# Minibinder mutations against a DUF2314 domain-containing protein

The target was a DUF2314 domain-containing protein from unclassified Myxococcales.

Target sequence: MIRTVLLASVLAVCVGCKGSKNDPVVSVSDTDPELNAAIAEAKRRWPEFVTAFNEGTGERFSAKYPFPKSTGSVEHVWLSVTTINADQVTGTLDNDPVGDIGHKRGETVTVPSKDISDWLYSVSGKNEMVGGFTIKVLLARERR

Starting binder: NIKKLRKKIIEELKELIEMYKKIKEKAEKSGNPDPELISDLSIMIGVVKDMLAKELERKREEQ

A model of the two together, with the target as the first chain:
């Protein structure tokens, strides 16, 4: 019971660990229907994140945003969320991006909430995570 | 019962952290590292480390 809850909440359940051939995760996401479905799920359930943030029922509120690179593609980077307005999310980059997105670790940025590609938070007082929709897809591909 | 369950939870959290670190190191050493995967793993390591710290604190309080 505890193991099942922990694995389902913190880690993507790896039902496909037996060698499914996968889409390249490095290429353009519009050719990756599984990842795009996860992004769509994150967007559909965004009100759940906002509610938990405003009510203070969670910790480590994080949102992933596709920052434009100088090269014209995007790099998805996680922000630690500090403020949510109706249309905007303000947060801090906790890690340096790999590419040149014009922002660095420690910088606070404000981005449109409609473009958030994933989110997560930890349930206060429990070993339980909500969200991480794209994380589950990408981790399942790596554990194969 | 509760002490044995907590010990098992602590072991599972440590195993998760090590698994995520291993995947992250492999991705970082790849000839074509995926920055989104690396960022995802960094977030997950932080989440699980926080959970582990809380369980270890509870274990100390039980002693």

All structures and binding outcomes here were computed predictions, not measurements.

## Around target Arg60 and Asn127

Trial 1. The way I saw it, Val48Phe/Asp50Thr was a non-event for predicted binding. In the binder's second helix, position 48 made no lasting target contact with either side chain. Thr50 removed a negative charge near target Glu59 and hydrogen-bonded to target Arg60, without evident benefit. The starting binder remained the working design.

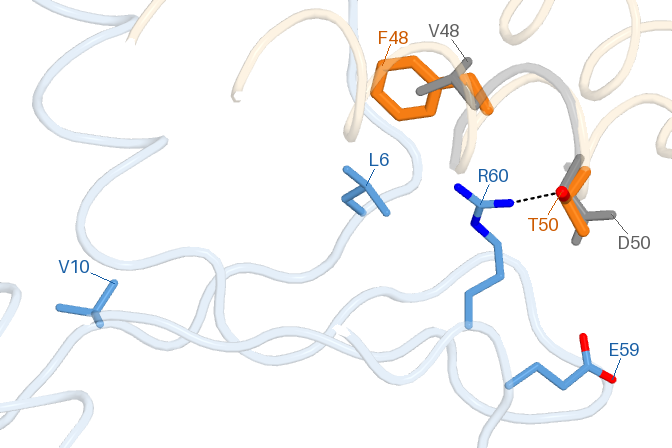
Val48Phe/Asp50Thr with target Leu6, Val10, Glu59 and Arg60; close-ups show old side chains in gray, new ones in orange and target residues in blue. In every panel, a dashed line is a polar contact in that particular model; some don't hold up in repeat predictions, and the text doesn't count them.

Trial 2. Ile9Ala/Arg58Ser seemed to leave predicted affinity intact and was set aside. In the first helix, Ala9 only grazed target Asn127, as isoleucine had. In the second, Ser58 lost a faint contact with target Gly125. Both original side chains were probably too peripheral to be missed.

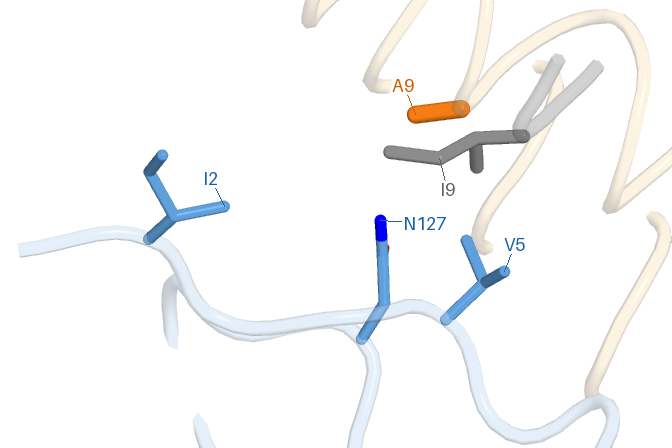
Ile9Ala with target Ile2, Val5 and Asn127.

Trial 3. What Ile9Glu/Glu55Asn did to predicted binding was strengthen it. Glu9 brushed target Ile2 as well as Asn127, while Asn55, in the second helix, kept glutamate's hydrogen bond to Asn127 with a shorter, neutral side chain. These small differences did not explain the gain or show which mutation supplied it. Both entered the working design.

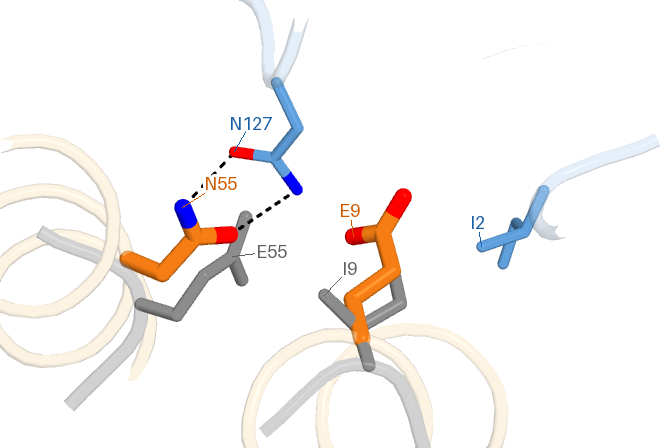
Ile9Glu/Glu55Asn with target Ile2 and Asn127.

Trial 4. Tyr20Lys/Met51Asn was, to my reading, a large loss for predicted binding and was dropped. Tyr20, in the first helix, had rested on target Leu139, which lysine hardly reached. Met51, in the second, had lain against target Asn127 and Glu128, and asparagine kept only Asn127. Losing nonpolar surface plausibly hurt, though the cost could not be divided between the sites.

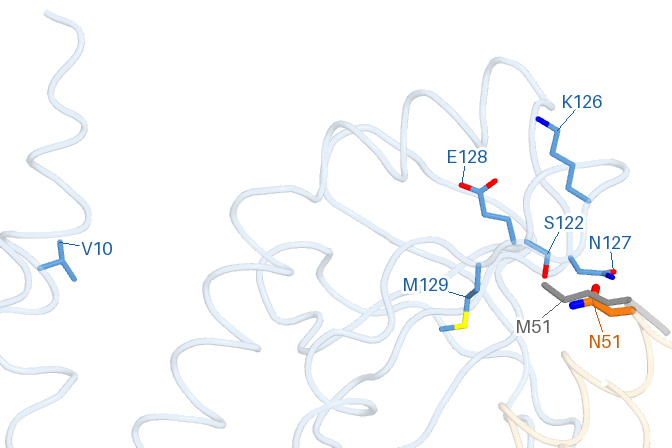
Met51Asn with target Asn127, Glu128 and Met129.

## The target's C-terminal helix and nearby strands and loops

Trial 5. Ile23Arg/Asp40Glu seemed to diminish predicted affinity and was not kept. In the first helix, Arg23 exchanged packing on target Leu139, Glu142 and Arg143 for a salt bridge to Glu142 and a hydrogen bond to Leu139's backbone. In the second, Glu40 preserved aspartate's salt bridge to target Lys64 and hydrogen bond to target Trp78. However, binder Glu36 and Leu37 lost contacts with target His76 and Leu138, respectively, so the longer acid may have unsettled its neighbors.

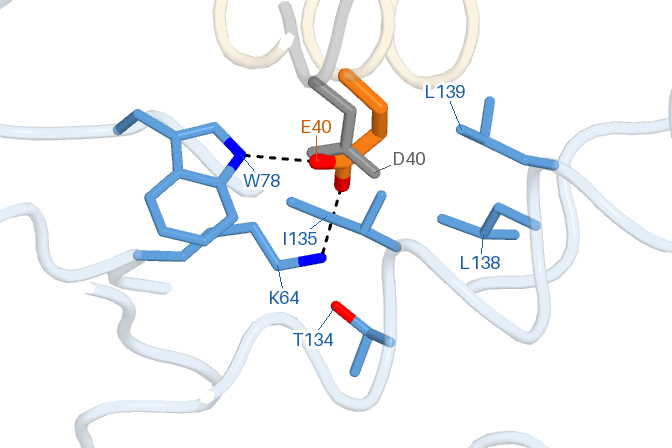
Asp40Glu with target Lys64, Trp78, Ile135 and Leu138.

Trial 6. What Ile23Arg/Ser42Asn did to modelled binding was leave it about as it was, and the working design stood. Arg23 again bridged to target Glu142, this time retaining the packing, but sat near the like charge of target Arg143. Asn42, in the second helix, settled against target Asn95, which serine had only skimmed. Arginine's tolerance here pointed toward Asp40Glu as the previous trial's problem, without isolating it.

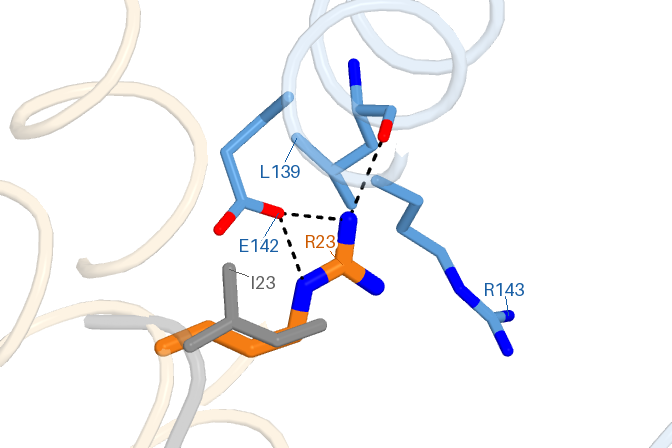
Ile23Arg with target Leu139, Glu142 and Arg143.

Trial 7. I read Leu16Ala/Lys54Arg as making little difference to predicted binding, and it was not adopted. Position 16, in the first helix, had no steady target contact before or after. Arg54, in the second, maintained lysine's salt bridge to target Glu59 and added packing there. Either positive side chain apparently suited this acidic loop residue.

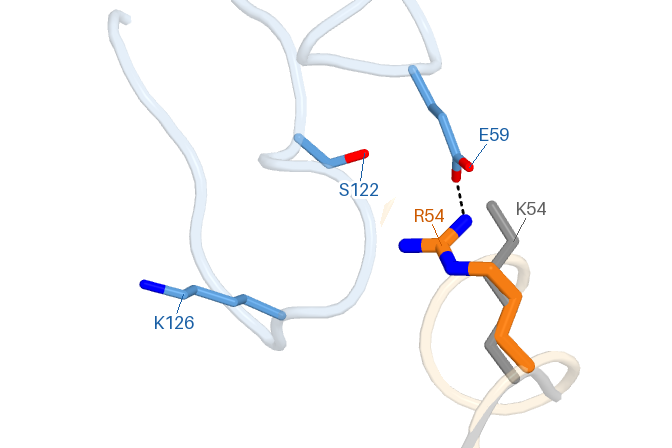
Lys54Arg with target Glu59, Ser122 and Lys126.

Trial 8. Pro35Gly/Leu41Phe appeared to enhance predicted affinity. In the second helix, Phe41 packed against target Leu139, which leucine had scarcely reached. Gly35 gave up proline's packing on target Val98, but binder Pro33 took up that contact, and binder Ser39 gained hydrogen bonds to target Asn95 and the Trp78 backbone. The larger ring and a resettled helix start could each have helped. Both mutations joined the working design.

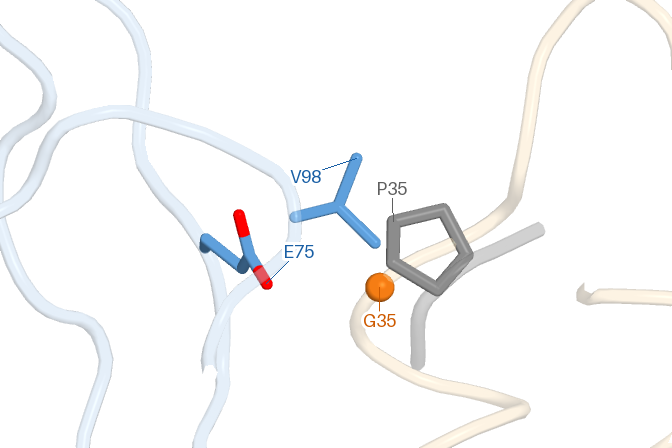
Pro35Gly with target Glu75 and Val98.

Trial 9. What Leu37Tyr/Asp40Phe did to predicted binding was weaken it greatly, and it was discarded. In the second helix, Tyr37 hydrogen-bonded to target Glu142 but lost leucine's contact with Leu138. Phe40 lay against target Val13, Trp78 and Ile135, but could form neither of aspartate's polar bonds. The binder shifted, with Phe41 leaving target Leu139 and Met44 leaving target Ile135. Added bulk apparently could not replace the lost pairing and fit.

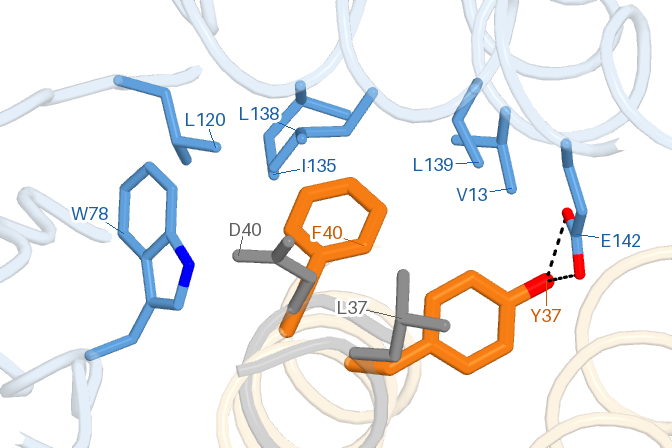
Leu37Tyr/Asp40Phe with target Val13, Trp78, Ile135, Leu138 and Glu142.

## The strand surface around target Trp78

Trial 10. As I saw it, Tyr20Phe/Ile43Val was neutral for predicted binding, so the working design stayed. Phe20 covered target Leu139 as tyrosine had, suggesting the hydroxyl was dispensable. In the second helix, the smaller Val43 lost target Ser62 and Asp94 but still met Trp78.

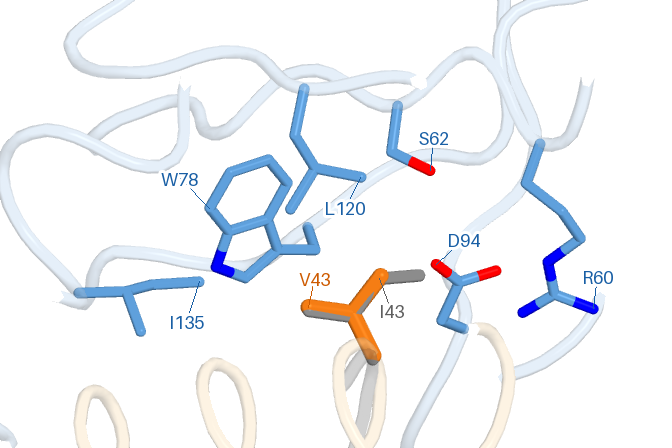
Ile43Val with target Ser62, Trp78 and Asp94.

Trial 11. Lys8Met/Ile43Leu seemed to preserve predicted affinity and was not carried forward. In the first helix, Met8 lost lysine's glancing contact with target Arg3. Leu43 held target Ser62 and Trp78 but not Asp94. The tryptophan apparently accepted differently branched nonpolar partners.

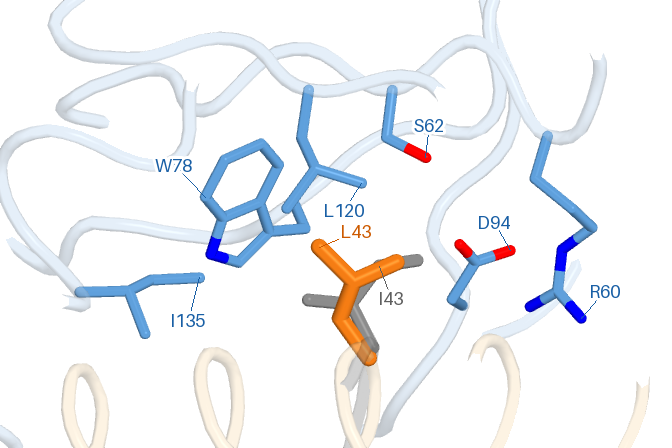
Ile43Leu with target Ser62, Trp78 and Asp94.

Trial 12. What Leu37Ile/Ile43Val did to computed binding was leave it essentially unchanged, and neither mutation was retained. Ile37 stayed on target Leu138 while losing Glu142, and Val43 again packed only on target Trp78. Keeping the hydrophobic partners seemed to be enough.

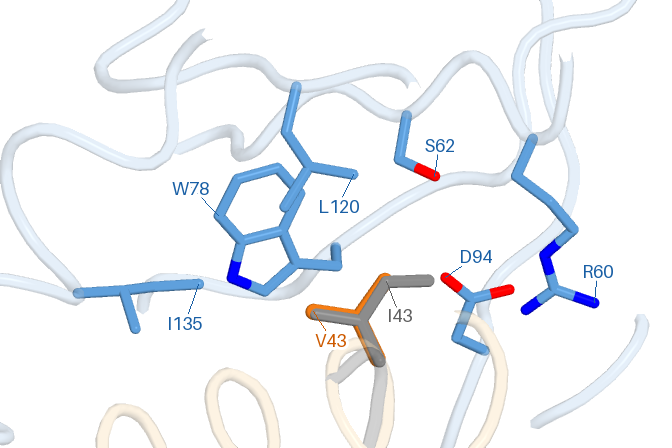
Ile43Val with target Ser62, Trp78 and Leu120.

Trial 13. I took Lys8Leu/Val47Met to be a non-event for predicted binding, and it was set aside. Leu8 lost the faint touch on target Arg3. In the second helix, Met47 reached beyond valine's partner, target Arg60, to Leu120, Tyr121, Ser122 and Met129. Meanwhile, binder Gly46 lost its backbone hydrogen bond to Arg60, perhaps offsetting the wider packing.

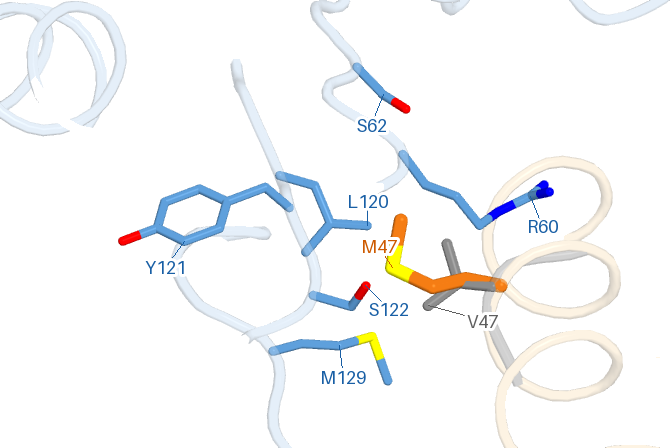
Val47Met with target Arg60, Leu120, Tyr121, Ser122 and Met129.

## Salt bridges to target Arg3, Arg60 and Lys64

Trial 14. Glu12Asp/Asp50Ser seemed to leave modelled affinity intact and was not adopted. In the first helix, the shorter Asp12 lost glutamate's packing and salt bridge with target Arg3. Ser50 still touched target Arg60 but gave up the salt bridge aspartate had by then formed. Neither charge pair appeared essential.

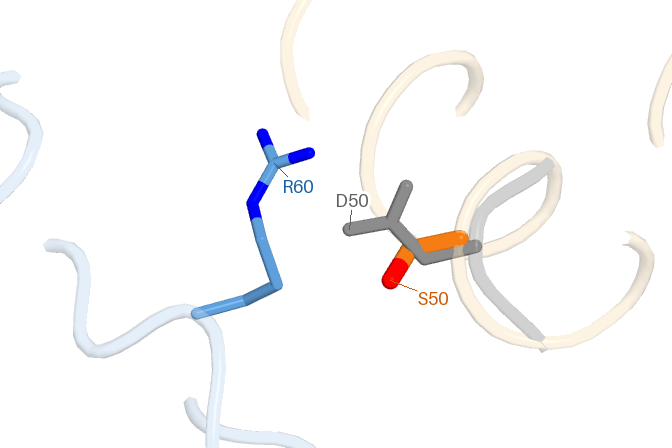
Asp50Ser with target Arg60.

Trial 15. What Glu12Asn/Leu37Tyr did to predicted binding was weaken it, so it was dropped. Asn12 lost target Arg3, while Tyr37 kept leucine's packing on target Leu138 and Glu142 and added a hydrogen bond to Glu142. Binder Gly46 and Val47 both lost target Arg60. Since losing Arg3 had just been tolerated, the bulky tyrosine was the likelier cause, though it was never tested alone.

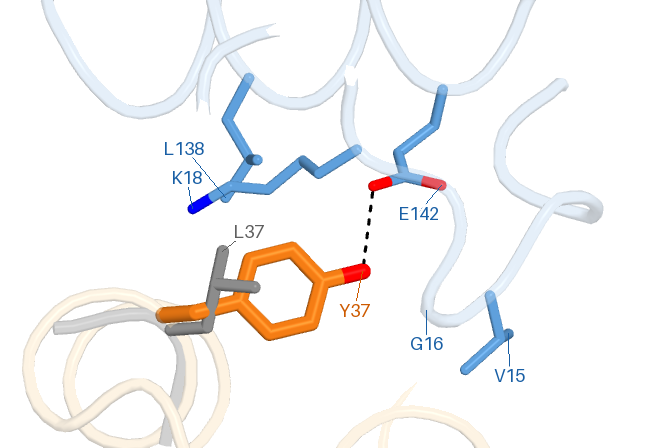
Leu37Tyr with target Leu138 and Glu142.

Trial 16. To my eye, Glu9Gln/Glu36Val made no real difference to predicted binding, and the working design stood. Glu9 had come to rest against target Arg3, whereas glutamine only brushed target Asn127. Early in the second helix, Val36 kept target His76 but lost Leu138 and the salt bridge to Lys64. Binder Asp40 still paired with that lysine, which may have made the second acid expendable.

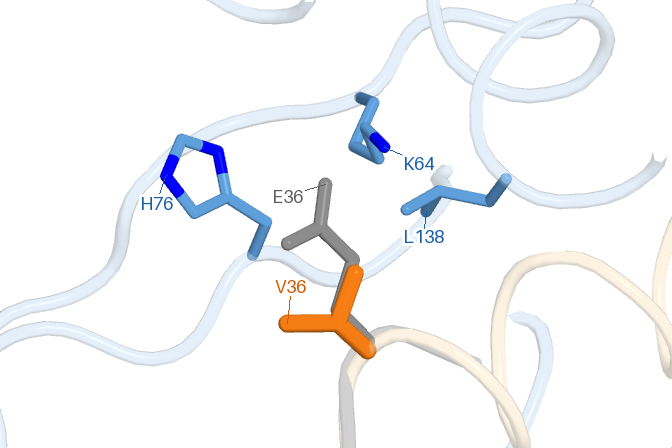
Glu36Val with target Lys64, His76 and Leu138.

Trial 17. Gly35Asp/Asp40Gln seemed to diminish predicted affinity sharply and was discarded. Where glycine had made only light contacts, Asp35 bridged to target Lys69 but sat near the like-charged Glu75. Gln40 hydrogen-bonded to target Thr134 and lost aspartate's bonds to Lys64 and Trp78. Binder Pro33 also left target Val98, and Ser39 lost target Asn95. Repulsion and the missing polar bonds could both have contributed.

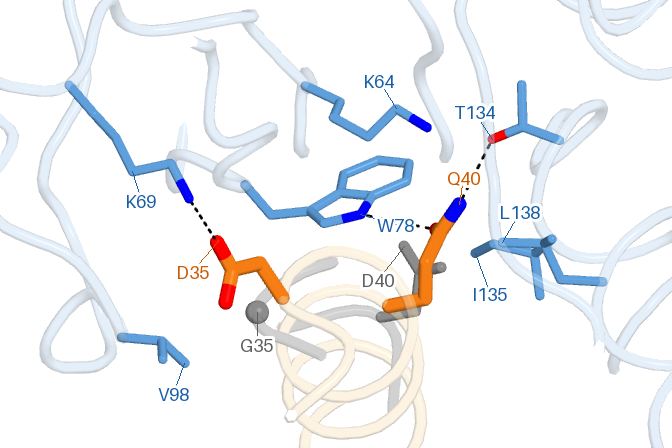
Gly35Asp/Asp40Gln with target Lys64, Lys69, Trp78 and Thr134.

## The interface as a whole

The best design came from trial 8 and carried Ile9Glu/Pro35Gly/Leu41Phe/Glu55Asn. It was predicted to bind better than the start, with a confidently modelled interface.

Final binder: NIKKLRKKEIEELKELIEMYKKIKEKAEKSGNPDGELISDFSIMIGVVKDMLAKNLERKREEQ

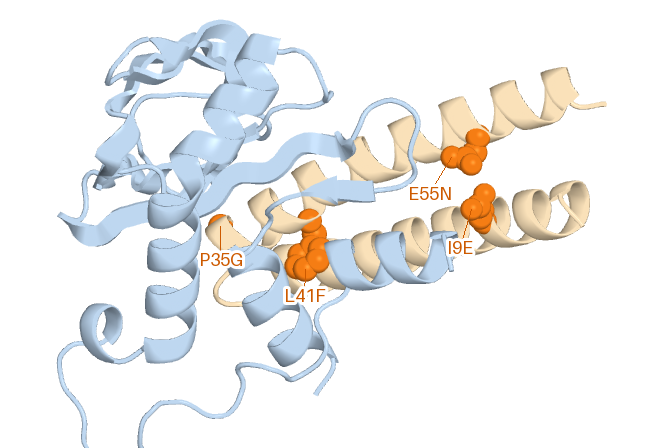
The final complex, with the target in pale blue, the binder in pale orange and side chains differing from the start as orange spheres.

The predictions favored a short acid at binder position 40, paired with target Lys64 and Trp78. Every trial replacing Asp40 fared worse, although each included a second mutation. Around it, they favored nonpolar cover for the target's C-terminal helix: aromatic rings at 20 and 41 against Leu139, leucine or isoleucine at 37 against Leu138, and the never-varied Met44 against Ile135. Target Trp78 accepted isoleucine, valine or leucine at binder position 43.

Toward the target's loops, the favored binder had Met51 and Asn55 beside Asn127, a positive side chain at 54 for Glu59, and glycine at 35, whose benefit was never separated from Phe41's. Binder positions 8, 48 and 58 appeared permissive, as did the acids at 12, 36 and 50. The predictions argued against replacing Asp40, against making positions 20 and 51 lysine and asparagine together and, more tentatively, against tyrosine at 37 or an acid at 35.